Interviewer: The target is a single-stranded DNA-binding protein from Kocuria, and the sequence shown may be only one domain of it. The binder is a nanobody, with each chain numbered sequentially as shown.

Target sequence: MARNEVTLEGFVRKIDLRYTPSGTAVLNLKVPIDRRAKNKDTGEWETTNTTWWQLTTWQEDAEFQAEHLQEGSLIQFTGMPELEQQEGRDGKTYFNAVMKWPKIALVLRAPREKPQGGQRGQQSSQGGRSAWSQPAPQGGARGGYDWGADSEDEPPF

Starting nanobody: EVQLVESGGGLVQPGGSLRLSCAASGRTFSIYAMGWFRQAPGKGRELVASILRLNGRTYYPDSVEGRFTISRDNAKRMVYLQMNSLRAEDTAVYYCAAGRTGYGVSGWDYWGQGTQVTVSS

The structures are computed models, and whether a substitution strengthens, weakens or preserves binding is likewise a computed judgement, not a measurement. Take Y103N, in CDR3. Is it tolerated without loss of affinity?

Designer: Yes, and predicted affinity even improves, so Y103N joins the running best. Tyr103 makes only slight contact with the target's Glu60, and Asn103 does no more. What changes is the modelled pose: it shifts, the backbones of the binder's Gly102 and Gly104 now hydrogen-bond to Glu60, and Trp108 comes to rest against the target's Tyr19. I infer that the benefit comes from this resettling rather than from the asparagine side chain itself.

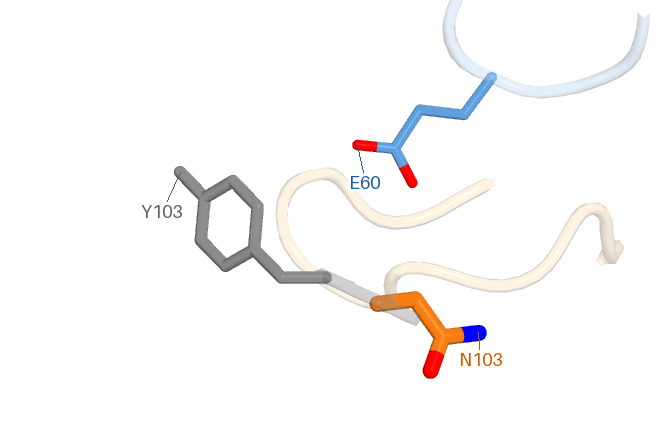
Close-up of Y103N, with the old side chain in gray, the new one in orange and the target's Glu60 in blue. Only one of the repeated predictions is pictured each time, with dashes for its possible hydrogen bonds; some don't hold up in repeat predictions, and the text doesn't count them.

Interviewer: Now L52R, in CDR2. If it were adopted, would it be worth keeping for binding purposes?

Designer: No, predicted binding declines sharply with it, and the running best stays as it is. Leu52 nestles against the target's Leu17, Glu63, Ala66 and Glu67. With Arg52, the model gives no trustworthy placement for the new side chain. A likely reason is that a long, charged group is a poor substitute for a compact, greasy one here, even with two acidic residues close by.

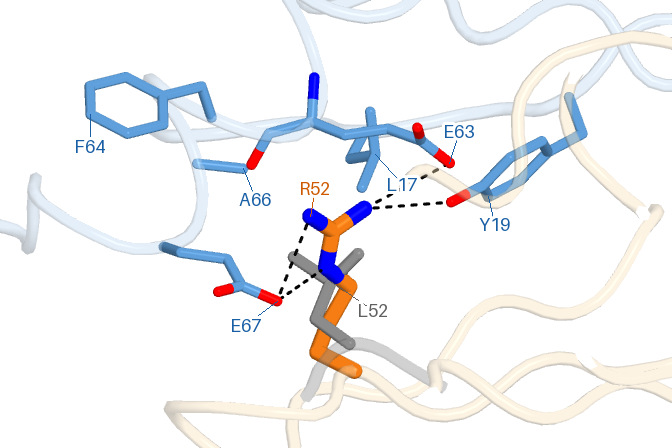
Close-up of L52R, with the target's Leu17, Tyr19, Glu63, Phe64, Ala66 and Glu67.

Interviewer: The next design makes two substitutions in CDR2 together, L54S and N55G. How would you characterise their impact on the bound state?

Designer: The bound state is predicted to be destabilised, so neither is carried forward. Ser54 keeps the backbone hydrogen bond to the target's Glu67 and adds another hydrogen bond to that residue, but Leu54's packing there is gone. Asn55 had bonded through its side chain to the backbone of Ala66 and Glu67, and Gly55 has no lasting contact. The binder's Arg57 swings from Leu17 to Ala66 and the backbone of Leu69, while Tyr32 leaves Glu63. Glycine has no side chain to replace asparagine's hydrogen bonds, which probably contributes, but the pair was only judged together.

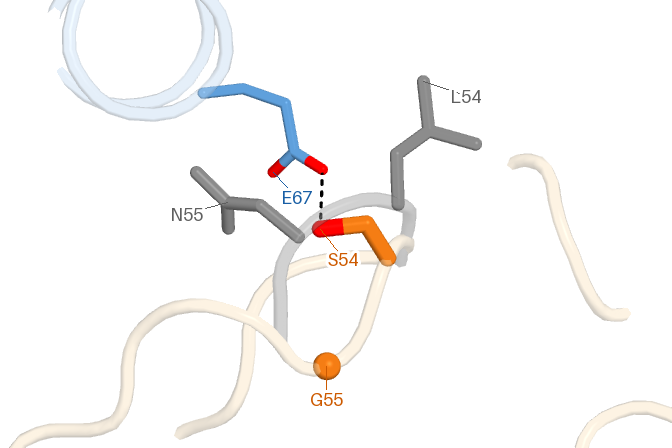
Close-up of L54S and N55G beside the target's Glu67, with the old binder laid onto the new pose.

Interviewer: In CDR1 there is A33K. Would it disrupt binding to the target?

Designer: No, it is predicted to enhance binding, and it becomes part of the running best. Ala33 only brushes the target's Glu63. Lys33 lies against that residue and forms a salt bridge with it. Two contacts disappear, Tyr32 against Glu63 and Trp108 against Tyr19, yet the design still comes out ahead. The pairing of opposite charges is the likely reason.

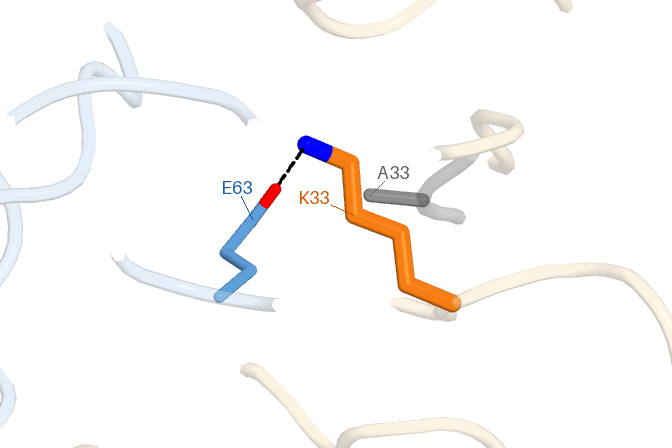
Close-up of A33K, with the target's Glu63.

Interviewer: My supervisor asked me to check V105L, in CDR3. Is that version a better binder than the running best?

Designer: No, they're predicted to be on par, so the running best keeps Val105. The valine touches the target's Glu60 only lightly at this stage, and Leu105 has no steady contact at all. The backbone hydrogen bond from the binder's Asn103 to Glu60 also drops out. The contacts don't explain why that loss appears to cost nothing.

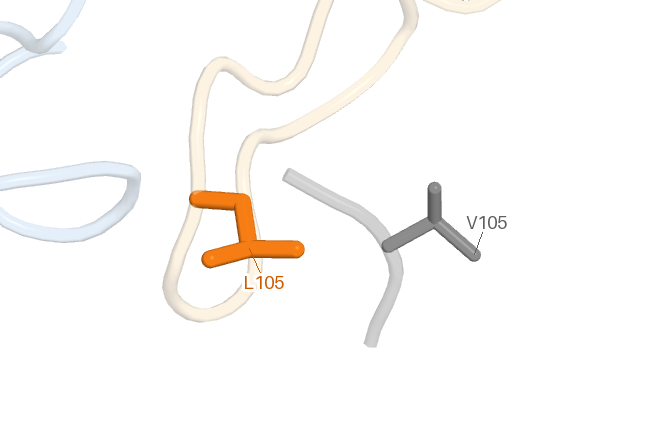
Close-up of V105L, with the old binder laid onto the new pose and no target residue close enough to be drawn.

Interviewer: Two CDR3 substitutions come as a pair, T101P and S106G. Are they tolerated without loss of affinity?

Designer: Yes, and predicted affinity improves, so both are carried forward. On the face of it they give up contact: Thr101 rests against the target's Glu63, whereas Pro101 merely grazes Glu60. Position 106 makes only light contact before and after. The gain visible in the model is a backbone-to-backbone hydrogen bond between the binder's Val105 and Glu60. Proline restricts a backbone and glycine frees it, so the loop may simply settle better, but that is an inference, and the two effects can't be separated.

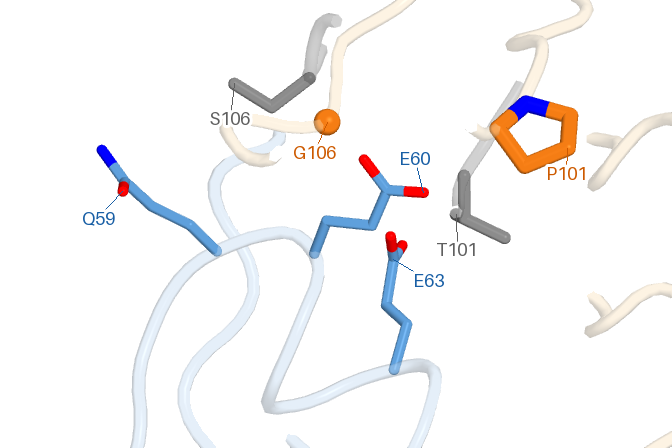
Close-up of T101P and S106G, with the target's Gln59, Glu60 and Glu63.

Interviewer: Consider S50R in CDR2 together with G104Q in CDR3. If they were adopted, would they be worth keeping?

Designer: No, binding is predicted to decline with them, and the running best is unchanged. Arg50 looks attractive by itself: it stays against the target's Tyr19, hydrogen-bonds to it and forms a salt bridge with Glu63. Elsewhere, though, Gln104 loses the backbone hydrogen bond that Gly104 made to Glu60, Val105 loses its own bond there, Lys33 no longer packs against Glu63, and Trp108 comes away from Gly23. New contacts from Glu46 to Pro21 and Leu47 to Gly23 don't compensate. Perhaps two positive side chains compete for Glu63, though the pair hides which substitution does the harm.

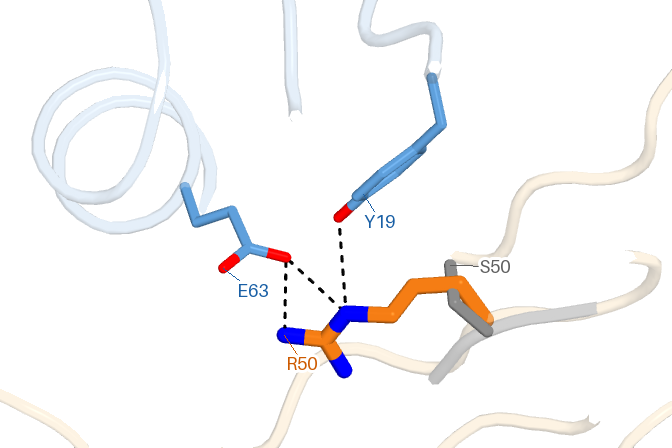
Close-up of S50R, with the target's Tyr19 and Glu63 and the old binder laid onto the new pose.

Interviewer: Another pair is L52P in CDR2 with V105I in CDR3. What is their impact on the bound state?

Designer: The bound state is predicted to be strongly destabilised, and both are set aside. Pro52 keeps none of Leu52's contacts with Leu17, Glu63, Ala66 and Glu67. Nearby, Arg53 and Leu54 lose their backbone hydrogen bonds to Glu67, and Ser50 leaves Tyr19. Ile105 grazes Gln59 in place of Val105's backbone bond to Glu60. Proline's rigid ring may well disturb the CDR2 backbone, but the joint result can't be pinned on it alone.

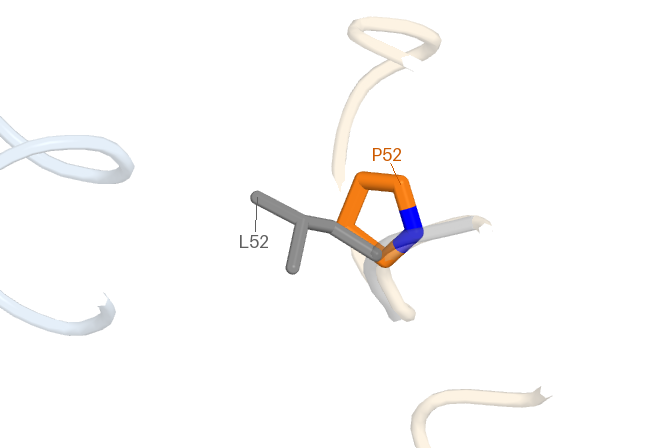
Close-up of L52P, with the old binder laid onto the new pose and no target residue close enough to be drawn.

Interviewer: Would W108H, in CDR3, disrupt binding to the target?

Designer: Yes, binding is predicted to be badly disrupted, so Trp108 stays. The tryptophan lies against the target's Gly23 and its side chain hydrogen-bonds to that residue's backbone. His108 holds on to nothing steadily, and the pose shifts. Val105 moves over to Gly23 and Gly102 bonds to Glu63 through its backbone, but Lys33 and Phe37 lose their packing against Glu63 and Gly23, and Leu47 loses its backbone bond with Pro21. Histidine's smaller ring probably can't cover the same surface.

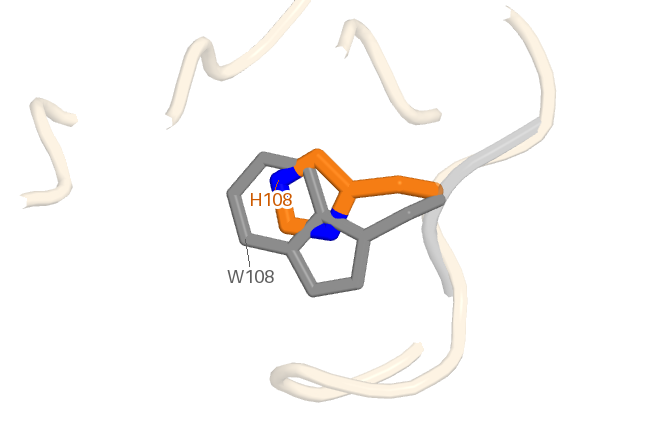
Close-up of W108H, with the old binder laid onto the new pose and no target residue close enough to be drawn.

Interviewer: My supervisor also wonders about R57E in CDR2 combined with G102Y in CDR3. Is that a better binder than the running best?

Designer: No, it's predicted to be a much poorer binder, and neither substitution is kept. Arg57 packs against the target's Ile15 and Leu17, and Gly102 offers a backbone hydrogen bond to Glu60. The model can't place either replacement reliably. One possible reason is the bulk of tyrosine where glycine had no side chain, but the reversed charge at position 57 could matter as much.

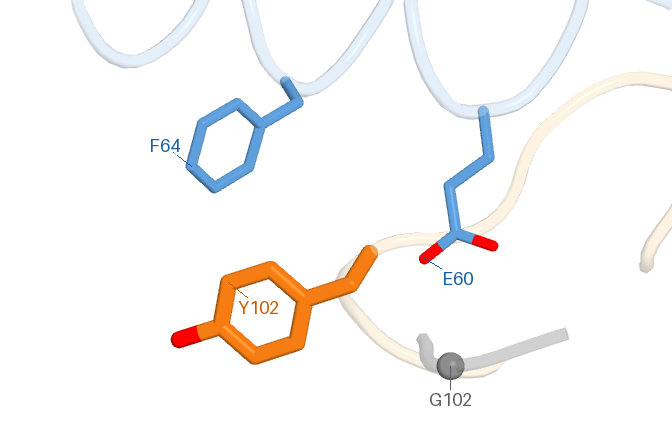
Close-up of G102Y, with the target's Glu60 and Phe64 and the variant laid onto the earlier design's pose.

Interviewer: Is Y59M, in CDR2, tolerated without loss of affinity?

Designer: No, some affinity is predicted to be lost, so Tyr59 remains. Met59 still packs against the target's Arg18 and Tyr19, as the tyrosine does, but the side-chain hydrogen bond to the backbone of Tyr19 is gone. Trp108 gains contact with Tyr19, while Phe37 leaves Gly23 and Leu47 loses its backbone bond with Pro21. Methionine can't supply the missing side-chain hydrogen bond, which is a reasonable explanation.

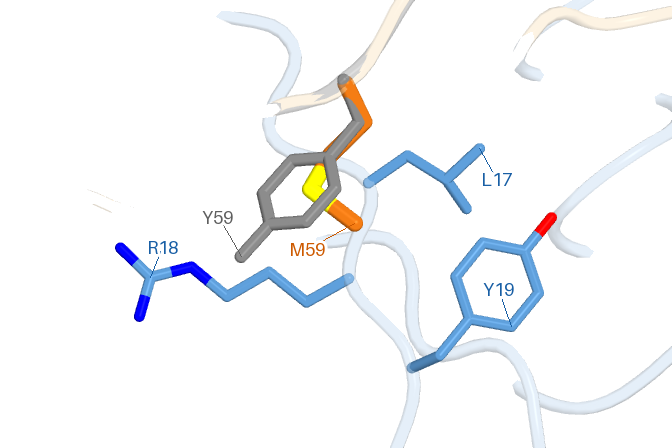
Close-up of Y59M, with the target's Leu17, Arg18 and Tyr19 and the old binder laid onto the new pose.

Interviewer: L52R comes up again, now on a running best that carries Lys33, Pro101 and Gly106. Would it be worth keeping this time?

Designer: No, predicted binding again declines sharply, and Leu52 stays. It still sits against Leu17, Glu63, Ala66 and Glu67, and Arg52 again has no dependable placement. The changes made elsewhere haven't made room for a charged side chain, which fits the earlier inference that this spot prefers a compact, nonpolar one.

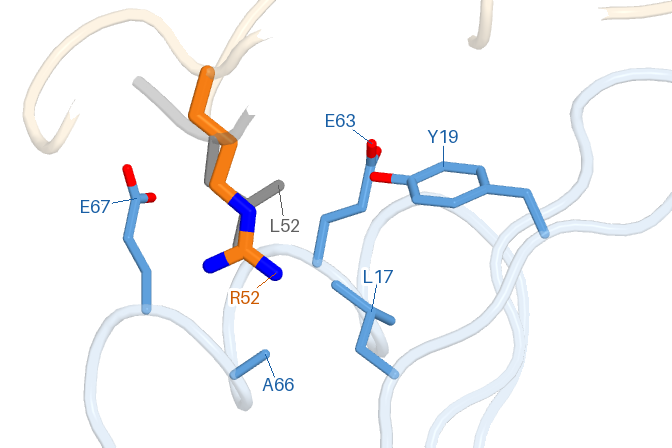
Close-up of L52R on the updated design, with the target's Leu17, Tyr19, Glu63, Ala66 and Glu67.

Interviewer: How would you characterise the impact of N103K, in CDR3, on the bound state?

Designer: It is predicted to be essentially unaltered, so the running best keeps Asn103. Lys103 makes the same backbone hydrogen bond to the target's Glu60. Val105 trades its backbone bond with Glu60 for packing against Gln59. The positive charge forms no salt bridge with Glu60 in the model, which may be why it brings no advantage.

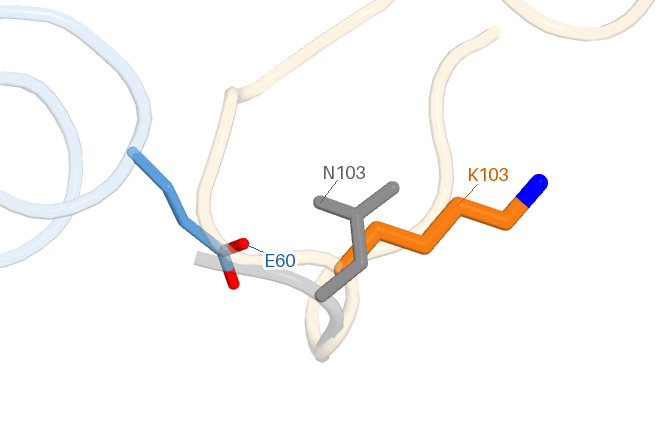
Close-up of N103K, with the target's Glu60.

Interviewer: Would V105Q disrupt binding to the target?

Designer: No, predicted binding looks undisturbed, though with no gain the running best stays put. Val105's backbone hydrogen bond with Glu60 is lost, and Gln105 only skims Gln59 and Glu60. The contacts alone don't show why that loss is harmless. The side chain seems to matter little here, whether greasy or polar.

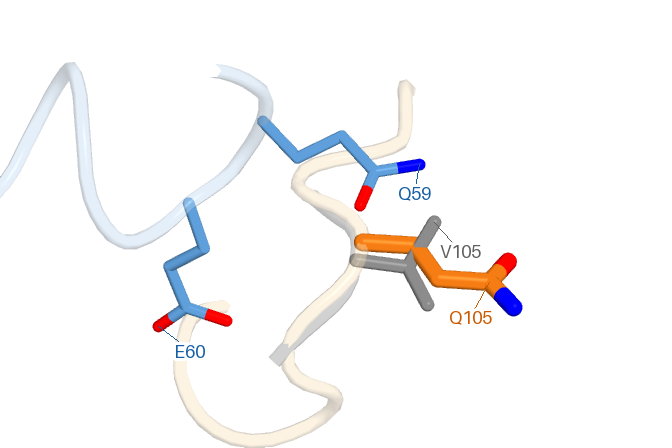
Close-up of V105Q, with the target's Gln59 and Glu60.

Interviewer: Then there is Y59R. Is it a better binder than the running best?

Designer: No, it's predicted to be a far poorer one, and Tyr59 is retained. Arg59 is hardly idle: it forms a salt bridge with the target's Asp16, hydrogen-bonds through its side chain to the backbone of Leu17, and packs against Leu17 and Tyr19. But it gives up the tyrosine's bond to the backbone of Tyr19, and Arg57 loses its contact with Leu17. It also puts a positive charge close to the target's Arg18, and that repulsion may be part of the cost.

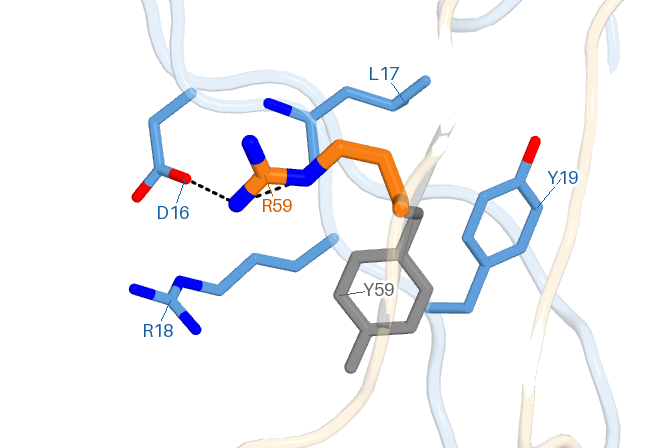
Close-up of Y59R, with the target's Asp16, Leu17, Arg18 and Tyr19 and the old binder laid onto the new pose.

Interviewer: Is V105A tolerated without loss of affinity?

Designer: Yes, tolerated with predicted affinity about unchanged, so there is no reason to replace Val105. Ala105 lightly touches Gln59 and Glu60, and the backbone hydrogen bond with Glu60 is missing. Trimming the side chain costs little, which suggests that its size contributes little here.

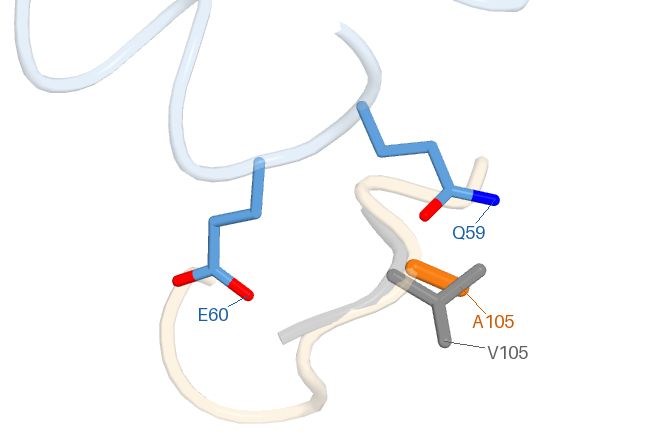
Close-up of V105A, with the target's Gln59 and Glu60.

Interviewer: What about L52F, which keeps position 52 nonpolar? Would it be worth adopting?

Designer: No, binding is predicted to fall steeply with it, and Leu52 stays. The leucine's contacts with Leu17, Glu63, Ala66 and Glu67 aren't reliably replaced, since the model can't settle Phe52. As phenylalanine is also nonpolar, its larger size is the likelier problem.

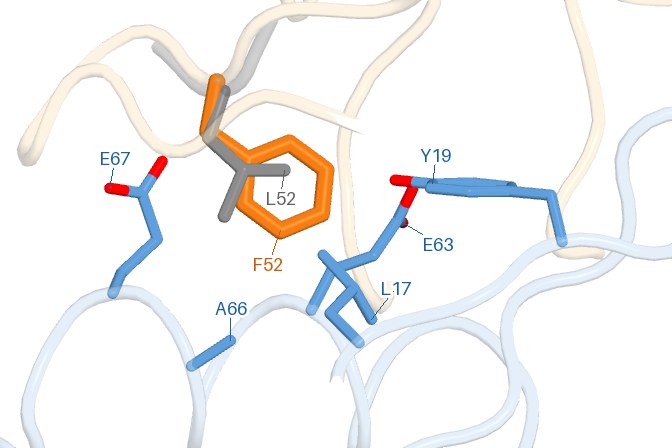
Close-up of L52F, with the target's Leu17, Tyr19, Glu63, Ala66 and Glu67 and the variant laid onto the earlier design's pose.

Interviewer: And Y59L in CDR2 paired with G106K in CDR3: what do they do to the bound state?

Designer: They are predicted to destabilise it severely, and the running best is left as it was. Tyr59 packs against Arg18 and Tyr19 and hydrogen-bonds to the latter's backbone, while Gly106 only grazes Glu60 and Glu63. Neither Leu59 nor Lys106 gets a reliable placement. Leucine can't make the tyrosine's side-chain hydrogen bond, a plausible part of the loss, but the share due to Lys106 is unknown.

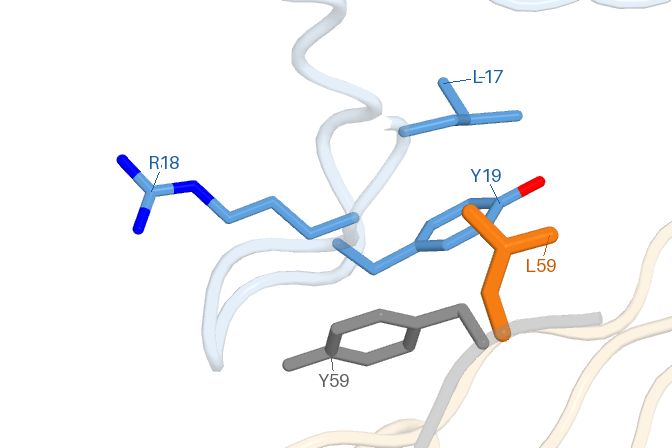
Close-up of Y59L, with the target's Leu17, Arg18 and Tyr19.

Interviewer: Which design stands as the overall best?

Designer: The one carrying Y103N, A33K, T101P and S106G, predicted to bind far better than the starting nanobody.

Final sequence: EVQLVESGGGLVQPGGSLRLSCAASGRTFSIYKMGWFRQAPGKGRELVASILRLNGRTYYPDSVEGRFTISRDNAKRMVYLQMNSLRAEDTAVYYCAAGRPGNGVGGWDYWGQGTQVTVSS

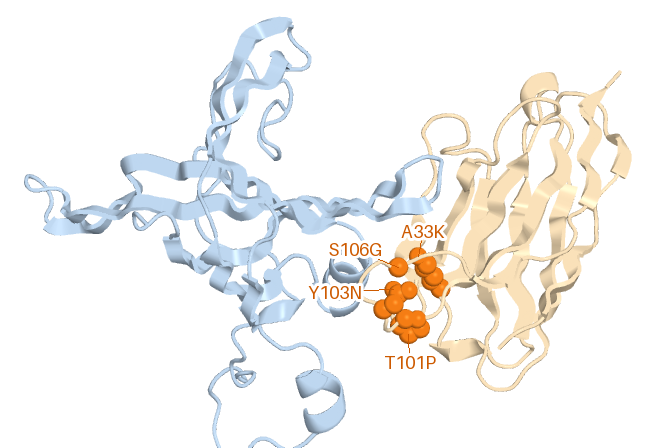
The whole final complex, with the target in pale blue, the binder in pale orange and the side chains that differ from the start as orange spheres.

Interviewer: So what does this target want from a binder?

Designer: The predictions favor a compact, nonpolar side chain at position 52, set against Leu17, Glu63, Ala66 and Glu67. Leucine serves, while arginine and phenylalanine each fail badly, and proline fails in a pair. At position 59 they favor tyrosine, which combines packing on Arg18 and Tyr19 with a hydrogen bond to the backbone of Tyr19. Methionine keeps only the packing, and arginine's new contacts don't rescue it. At position 108 they favor tryptophan against Gly23 over histidine, the only alternative tried.

Glu63 rewards a positive charge from position 33. Adding a second at position 50 didn't help, though that design also changed Gly104. Around Glu60, the CDR3 backbone does most of the work, so the predictions favor leaving that loop free to approach. Position 103 accepts asparagine or lysine equally, and position 105 tolerates leucine, glutamine or alanine.

Other lessons are less certain because substitutions came together. Keeping Leu54 and Asn55 near Glu67, Arg57 near Ile15 and Leu17, and glycine at 102 and 104 looks prudent, while Pro101 and Gly106 helped only as a pair. Above all, the predictions warn against judging a substitution by its own new contacts: Arg50 and Arg59 both gained salt bridges in designs that were predicted to bind worse.